The target was a transglutaminase domain-containing protein from Bacillota.

Target sequence: MLKTQAAQMGTINKAKYIHDFLINMLEHSDMSDPVKYNALQTMSAKTGVCNVYTTLFCIFSRYCGLNTGTVVYDMKDLDMKHCYNTIIMDNGEERCIDVFWDDLAGYDKYFLETKEANAISHTKR

Starting antibody Fv, numbered sequentially along each chain: VH: DVQLQESGPSLVKPSQTLSLTCSVTGDSITSHRWSWIRKFPGNRLEYMGYVGKHGGTSYNPSLKSRISITRDTSKNQYYLDLNSVTTEDTATYYCANTPKGYWGQGTLVTVSA VL: DIVLTQSPATLSVTPGNSVSLSCRASQSVYDKLHWYQQKSHESPRLLIKYANILESGIPSRFSGSGSGTDFTLSINSVETEDFGMYFCQQNLLFPPTFGGGTKLEIK

Co-folded model of the target and the binder:
Amino acid sequence: MLKTQAAQMGTINKAKYIHDFLINMLEHSDMSDPVKYNALQTMSAKTGVCNVYTTLFCIFSRYCGLNTGTVVYDMKDLDMKHCYNTIIMDNGEERCIDVFWDDLAGYDKYFLETKEANAISHTKR
Amino acid sequence: DVQLQESGPSLVKPSQTLSLTCSVTGDSITSHRWSWIRKFPGNRLEYMGYVGKHGGTSYNPSLKSRISITRDTSKNQYYLDLNSVTTEDTATYYCANTPKGYWGQGTLVTVSA
Amino acid sequence: DIVLTQSPATLSVTPGNSVSLSCRASQSVYDKLHWYQQKSHESPRLLIKYANILESGIPSRFSGSGSGTDFTLSINSVETEDFGMYFCQQNLLFPPTFGGGTKLEIK
């Protein structure tokens, strides 16, 4: 089902379809509850629920033939790790996708950011 | 066009349960998370909690044991129950989807003996 | 919880003049800071999302700036319909929190 429809779409359309599918399928709230999230924050890494979004995006996108990867980094101003995806576009350009933060935002704020824009939005320690 | 409308009693006695309904039109309540937010006298806003796309909930720790948010997908409604209210729970209650900028008109609930 | 402190509490202005409203966060919220307007007997209205993105249908005289802990809402050439309360809100960490508000009133 996903593979068939994605095969008829360009790289951007496939990435967007998977992005939107995950936002609709996953529930951000289970990991954002302060009680639940505080317990997870005492664990090493402190990556939270973003890891689920990032991992599934990579799995689904690679199944559809897209060249994608993951980045895990230490957030500049918080004692937390965060993660997002990269994609190699048809012209060889690398772009960035943050499905988890787009689910939080309610729109495509972090979809296919340039590396330069991502460096600003995803400031690292 | 998405519209949210709060309904319920405007007066509740201390120690009772405050119960409100939010009716959503123009969108499915299974497509987004939906919140309850209240505004106290003096213009202080408090995010109370939400129900998510799959029915999971998250609550402000300040209300932890007193709050319950539920939904009925067949009626496209979601609900607030706030137990054991005191006069300090007097506020205007809003249903909302804050990322989309959707807010109901608000309903004033007074807690008084 | 992340505390948002708005200043001033009240700002009196003659229509036609420009104003700036401040919101300061107790810790960095990156760009996840949003601005609402609320007039008497109305629900909040989203003006600016993510520090500086104007919501559809909002007049261009509204703008936002800042990141991290210090944020500003600017209203260029205030109009009579702009008087009311203004709130900032963060949604980086749960629970989302709101500032105490700035009342914009006619001088």
């Amino acid at each position: 089902m996903l593979k068939t429809q994605a095969a008829q779409m360009g790289t951007i359309n496939k990435a967007k379809y998977i992005h939107d599918f995950l936002i609709n399928m996953l529930e951000h709230s289970d990991m954002s509850d302060p009680v639940k999230y505080n317990a997870l924050q005492t664990m090493s890494a402190k990556t939270g629920v973003c890891n689920v979004y990032t991992t599934l995006f990579c799995i689904f996108s690679r199944y559809c033939g897209l060249n994608t990867g993951t980045v895990v980094y230490d957030m500049k101003d918080l004692d937390m790790k965060h993660c997002y995806n990269t994609i190699i576009m048809d012209n060889g350009e690398e772009r960035c996708i943050d499905v988890f933060w787009d689910d939080l935002a309610g729109y495509d704020k972090y979809f296919l950011e340039t590396k330069e824009a991502n460096a600003i939005s995803h400031t690292k320690r | 066009d998405v519209q949210l409308q709060e309904s319920g009693p405007s007066l509740v006695k201390p120690s009772q349960t405050l119960s409100l309904t939010c009716s959503v039109t123009g969108d499915s309540i299974t497509s987004h998370r939906w919140s309850w937010i209240r505004k106290f006298p003096g213009n202080r806003l408090e995010y109370m909690g939400y129900v998510g796309k799959h029915g999971g909930t998250s609550y402000n720790p300040s209300l932890k044991s007193r709050i319950s948010i539920t939904r009925d997908t067949s009626k496209n409604q979601y609900y607030l129950d706030l137990n054991s209210v005191t006069t300090e729970d007097t506020a205007t209650y809003y249903c909302a989807n804050t990322p989309k900028g959707y807010w109901g008109q608000g309903t004033l609930v007074t807690v008084s003996a | 919880d992340i505390v948002l402190t708005q200043s001033p509490a009240t700002l009196s202005v003659t229509p036609g003049n420009s104003v700036s409203l401040s919101c300061r966060a107790s810790q960095s919220v990156y760009d996840k800071l949003h601005w609402y307007q609320q007039k008497s007997h109305e629900s909040p209205r989203l003006l600016i999302k993510y520090a500086n993105i104007l919501e559809s249908g909002i007049p261009s005289r509204f703008s936002g700036s800042g990141s991290g802990t210090d944020f500003t809402l600017s209203i260029n050439s205030v109009e009579t319909e702009d008087f009311g309360m203004y709130f900032c809100q963060q949604n980086l960490l749960f629970p989302p929190t709101f500032g105490g508000g700035t009342k914009l009133e006619i001088k």

All structures and binding outcomes here are computer predictions, not measurements.

## Candidate 1

The first edits were light Tyr30His and Asp31Ile, in CDR-L1. Tyr30 had rested against target Met75 and Leu78 and hydrogen-bonded to the backbone of Lys76 and Asp77. Asp31 had made a salt bridge to target Lys109 and a hydrogen bond to Tyr110.

What followed was a severe impairment of predicted binding, with no reliable pose. Isoleucine can make neither of the aspartate's bonds, and histidine offers less hydrophobic surface than tyrosine, so either edit could have been responsible.

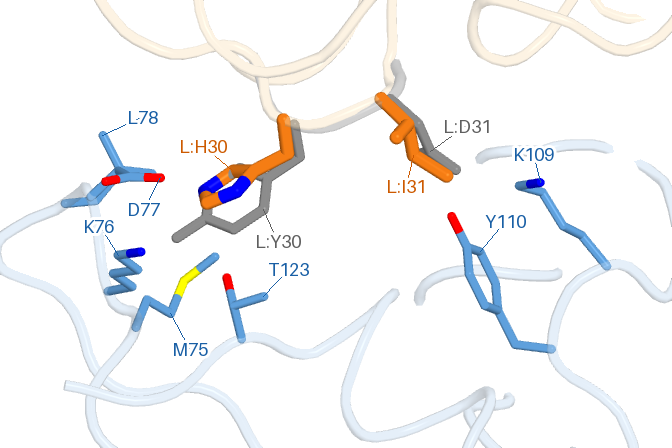
Light Tyr30His and Asp31Ile overlaid on the parent's pose near target Met75, Leu78, Lys109 and Tyr110, with old side chains gray, new ones orange and target residues blue. These views use one predicted model apiece and draw its polar contacts as dashes; the discussion ignores those that don't recur across predictions.

## Candidate 2

Heavy Pro99Ile replaced a CDR-H3 proline that only grazed target Leu104 and Ala105.

Compared with the parent, this binder gained predicted affinity, and it became the new parent. Ile99 brushed a longer stretch, target Asp103 through Gly106, while light Tyr30 lost its contacts with target Leu78 and the Asp77 backbone. Extra reach or a freer backbone may have helped, but the contacts hardly explained the gain.

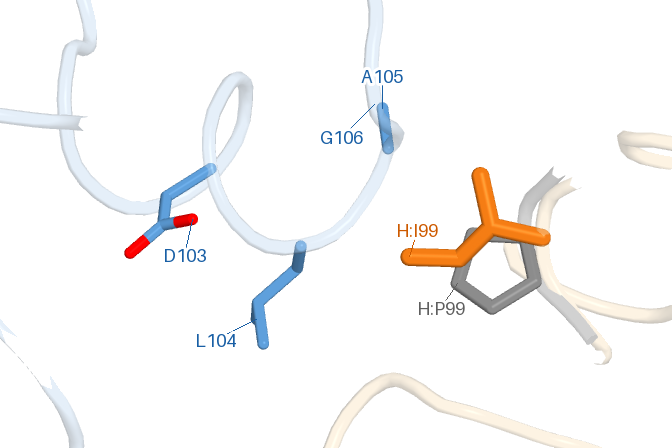
Heavy Pro99Ile beside target Asp103 through Gly106.

## Candidate 3

Light Ser28Asp altered a CDR-L1 serine that, in this parent, lightly touched target Lys76, Asp77 and Leu78.

Affinity was estimated to be far below the parent's, and no dependable pose emerged. A carboxylate so close to target Asp77 was probably repelled.

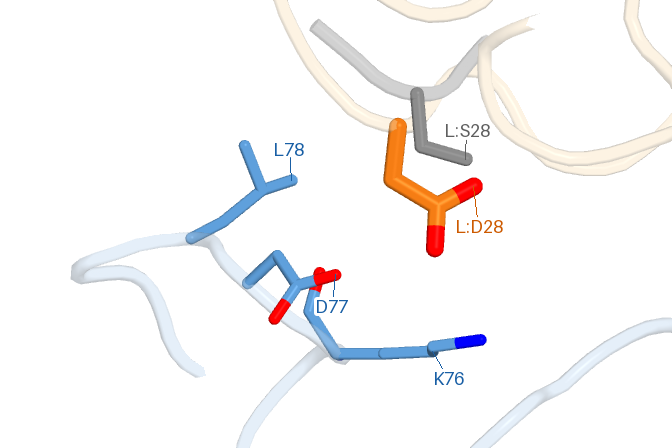
Light Ser28Asp beside target Lys76, Asp77 and Leu78.

## Candidate 4

Heavy His54Gln was paired with light Asp31Glu. His54, in CDR-H2, had hydrogen-bonded to the backbone of target Asn24 and leaned on Met25. Asp31 still held target Lys109 and Tyr110.

The pair badly impaired modelled binding and left the pose uncertain. Glutamate keeps the charge but may have overshot its partners, and glutamine lacks the histidine's ring. The two effects could not be separated.

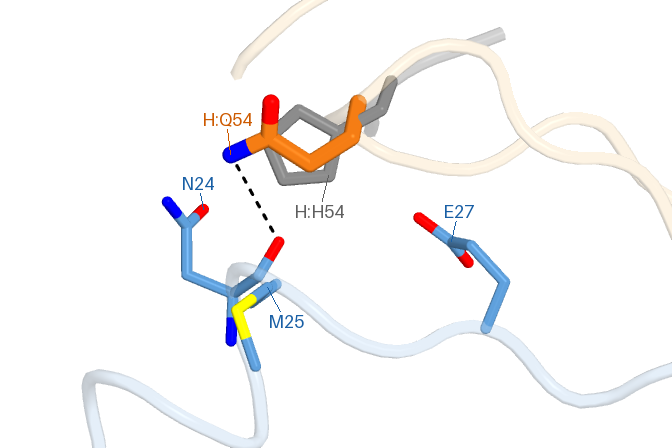
Heavy His54Gln beside target Asn24, Met25 and Glu27.

## Candidate 5

Heavy Gly56Tyr, in CDR-H2, came with light Phe94Arg, in CDR-L3. Neither original residue had kept any consistent contact with the target.

Relative to the parent, predicted affinity rose, and both edits were carried forward. Tyr56 lay against target Glu27, Ser29 and Thr47 and hydrogen-bonded to Asp33. Arg94 formed a salt bridge with that same Asp33 and met target Asp30 through packing and a backbone hydrogen bond. Two idle positions now engaged an acidic loop, which plausibly explained the gain, though neither edit could be credited alone.

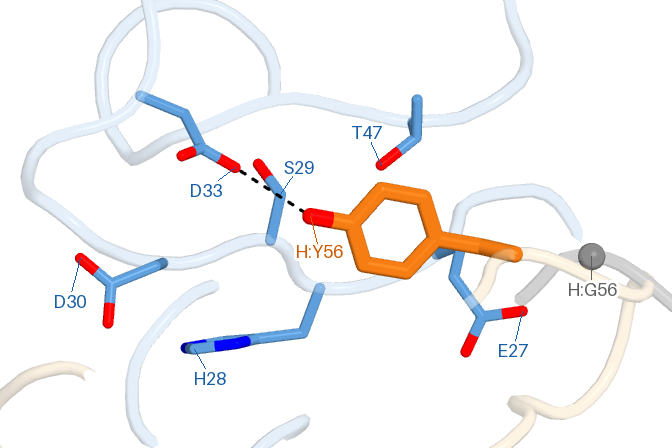
Heavy Gly56Tyr beside target Glu27, Ser29, Asp33 and Thr47.

## Candidate 6

Heavy His54Asn was made alone. The histidine now hydrogen-bonded to the backbone of target Asn24 and Met25, and through its own backbone to Glu27.

Estimated affinity was lower than the parent's. Asn54 kept the Met25 bond and touched target Lys46, but lost the other two bonds. Heavy Tyr56 also let go of target Ser29 and Asp33, and heavy Arg33 traded a bond to the target's His28 backbone for a salt bridge with Glu27. The histidine ring may have helped seat its neighbours.

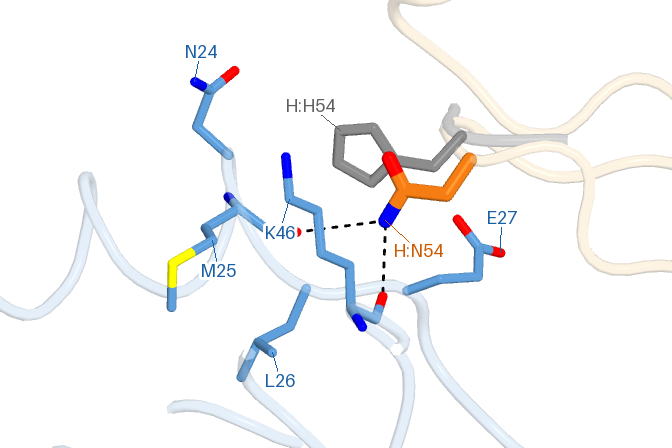
Heavy His54Asn beside target Asn24, Met25, Glu27 and Lys46.

## Candidate 7

Light Leu93Lys changed a CDR-L3 leucine that had nestled against target Met80.

The predicted result was weaker binding. Lys93 gave up the methionine and merely skimmed target Asp30, while light Asp31 lost its hydrogen bond to target Tyr110. A hydrophobic contact had apparently been exchanged for a charge without a firm partner.

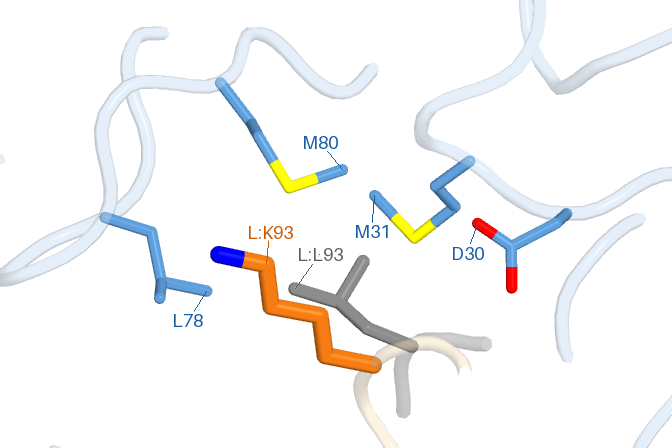
Light Leu93Lys near target Asp30 and Met80.

## Candidate 8

Light Lys32Ser and Leu92Ala were combined. Lys32, in CDR-L1, had lain along target Trp101 and Leu104 and hydrogen-bonded to Tyr110. Leu92, in CDR-L3, had only glancing contact with target Asp30, Met31 and Leu78.

Against the parent, the binder showed a large loss of computed affinity and no credible pose. Shortening both side chains probably left gaps against hydrophobic target residues, though each edit's share was unclear.

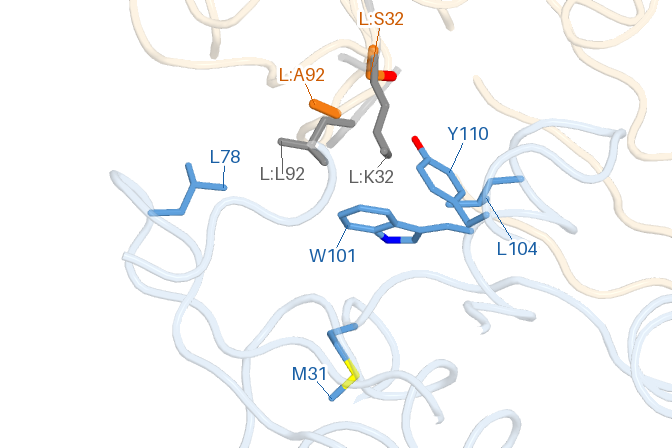
Light Lys32Ser and Leu92Ala near target Met31, Leu78, Trp101, Leu104 and Tyr110.

## Candidate 9

Light Arg94Asp reversed the charge of the residue that contacted target Asp30 and formed a salt bridge with Asp33.

Affinity was estimated to fall far short of the parent's. The binder moved, placing Asp94 against target Tyr107, and heavy Arg33, Tyr50 and His54 lost hydrogen bonds to the target backbone. Repulsion from the two target aspartates was the likely cause.

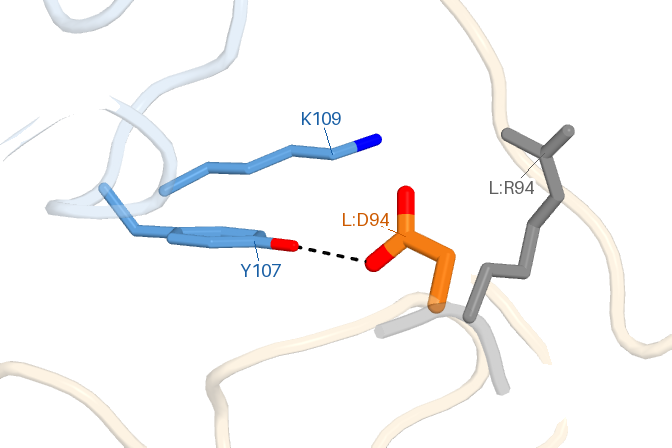
Light Arg94Asp, with the models superposed, near target Tyr107 and Lys109.

## Candidate 10

Heavy Gly52Gln added a side chain in CDR-H2, where the glycine had just brushed target Glu27.

Predicted binding suffered heavily, and the complex had no trustworthy pose. There may have been no room for glutamine, or the loop may have needed glycine's backbone freedom.

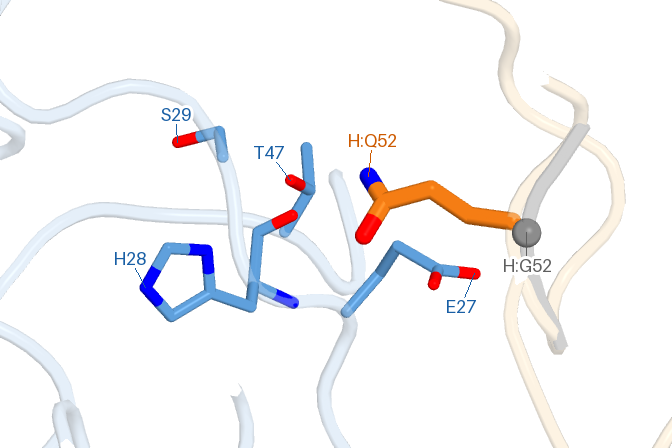
Heavy Gly52Gln overlaid on the parent's pose near target Glu27, His28, Ser29 and Thr47.

## Candidate 11

Heavy Lys53Ile accompanied light Tyr50Phe. Lys53, in CDR-H2, had hydrogen-bonded to the backbone of target Ile23 and Leu26, bonded to Glu27 through its own backbone, and formed a salt bridge with Asp103. Tyr50, in CDR-L2, had covered target Ala105, Tyr107 and Lys109.

Compared with the parent, predicted affinity dropped sharply, with no convincing pose. Phenylalanine removes only a hydroxyl, whereas isoleucine removes the amine serving several partners. The lysine edit was therefore the likelier cause, although it was not tested alone.

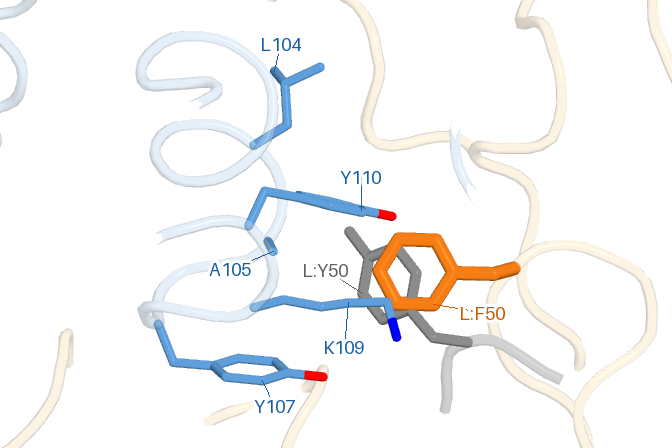
Light Tyr50Phe beside target Ala105, Tyr107 and Lys109.

## Candidate 12

Heavy Ile99Arg was joined by light Tyr50Val. Ile99 had made only faint contact with target Leu104, Ala105 and Gly106, and Tyr50 still covered target Ala105, Tyr107 and Lys109.

Estimated affinity exceeded the parent's, and both edits were kept. Arg99 formed a salt bridge with target Asp103, hydrogen-bonded to its backbone and rested on Gly106. Heavy Lys53 gave up its own bridge to Asp103 but gained a bond to the target's Asn24 backbone. Val50 lost target Tyr107, retained Ala105 and Lys109, and added a backbone hydrogen bond to Lys109. Arginine's reach and charge offered a plausible explanation, but valine may also have contributed.

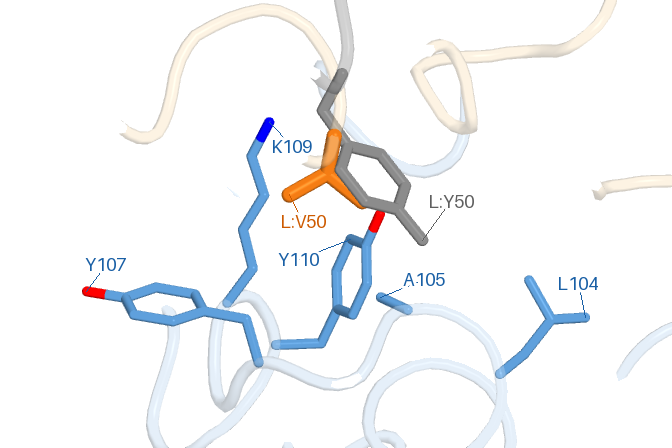
Light Tyr50Val beside target Ala105, Tyr107 and Lys109.

## Candidate 13

Heavy Tyr56Leu replaced a tyrosine whose only steady partner by now was target Thr47.

There was no net effect on predicted binding, and the parent was retained. Leu56 sat against Thr47 too, suggesting that hydrophobic bulk sufficed without a ring or hydroxyl.

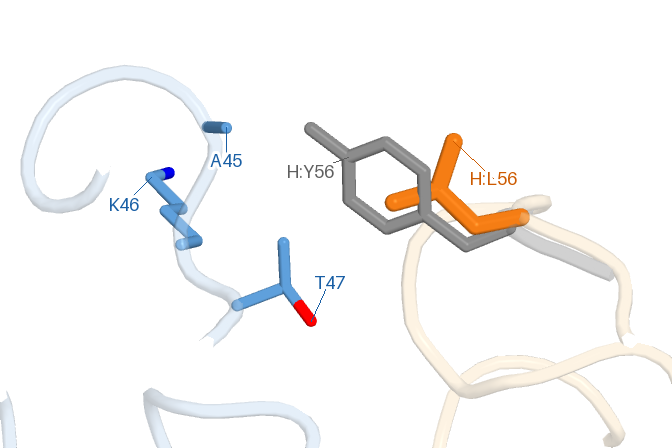
Heavy Tyr56Leu beside target Ala45, Lys46 and Thr47.

## Candidate 14

Heavy His54Gly and Tyr56Gly removed two CDR-H2 side chains. His54 had bonded to the backbone of target Met25 and leaned on Lys46, while Tyr56 rested on target Thr47.

Beside the parent, this binder lost a great deal of modelled affinity. Neither glycine held a lasting contact, the pose changed, and heavy Arg33 and Lys53 lost hydrogen bonds to the target backbone. Lost packing and a floppier loop probably acted together.

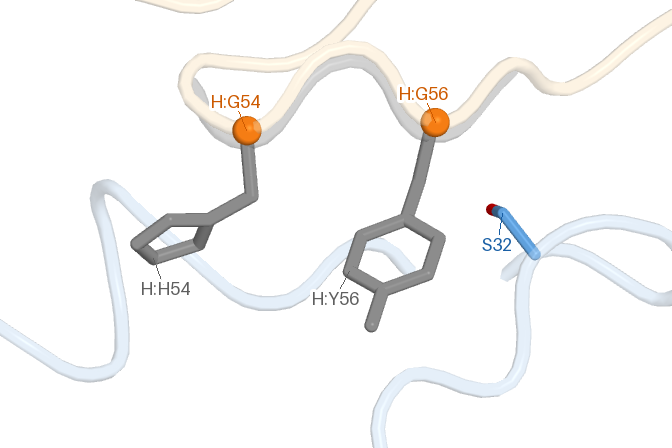
Heavy His54Gly and Tyr56Gly, with the models superposed, near target Ser32.

## Candidate 15

Light Val50Glu was combined with light Leu92Ala. Val50 had contacted target Ala105 and Lys109, with a backbone hydrogen bond to the latter. Leu92 now fitted against target Met31 and Leu78.

Affinity was estimated to be much lower than the parent's, and no pose could be assigned reliably. Despite the nearby lysine, glutamate may have suited a partly nonpolar site poorly. Leu92Ala had also appeared in candidate 8, making it a suspect, but it was never isolated.

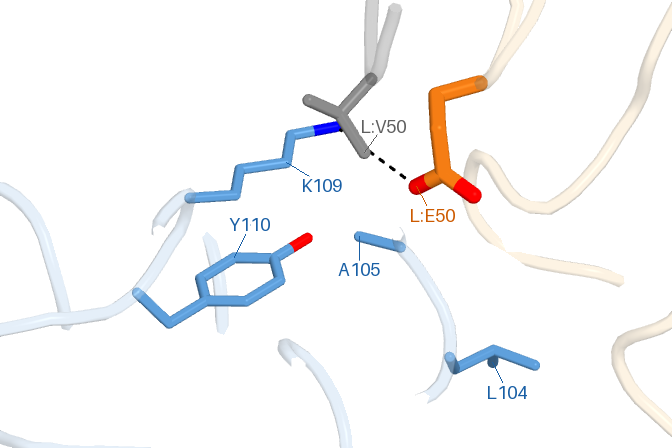
Light Val50Glu beside target Leu104, Ala105, Lys109 and Tyr110.

## What the predictions favored

Candidate 12 was the best design, with a confidently modelled interface and far stronger predicted binding than the start. It carried heavy Gly56Tyr and Pro99Arg and light Tyr50Val and Phe94Arg.

Final sequence: VH: DVQLQESGPSLVKPSQTLSLTCSVTGDSITSHRWSWIRKFPGNRLEYMGYVGKHGYTSYNPSLKSRISITRDTSKNQYYLDLNSVTTEDTATYYCANTRKGYWGQGTLVTVSA VL: DIVLTQSPATLSVTPGNSVSLSCRASQSVYDKLHWYQQKSHESPRLLIKVANILESGIPSRFSGSGSGTDFTLSINSVETEDFGMYFCQQNLLRPPTFGGGTKLEIK

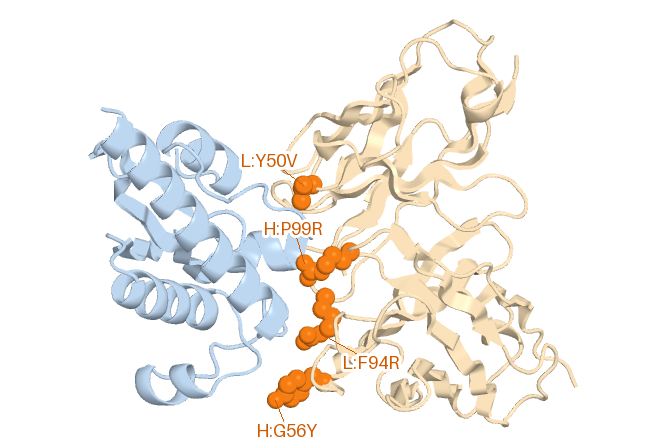
The final complex, with the target pale blue, the binder pale orange and side chains that differ from the start as orange spheres.

The predictions favored positive charge facing the target's acidic residues: light Arg94 at Asp30 and Asp33, heavy Arg99 at Asp103, and heavy Arg33 at Glu27. Heavy Lys53 and His54 supplied hydrogen bonds to the target backbone between Ile23 and Leu26, while light Asp31 paired with target Lys109 and Tyr110.

Around these bonds, the models favored nonpolar packing. That meant tyrosine or leucine at heavy 56 against target Thr47, leucine at light 93, and a side chain such as valine at light 50. Light Tyr30, Leu92 and the long stem of Lys32 covered target Met31, Met75, Leu78, Trp101 and Leu104, although their importance was tested only in paired edits.

The changes to avoid were acids at light 28 or 94, lysine at light 93, asparagine at heavy 54, bulk at heavy 52, and trimming several contacting side chains at once.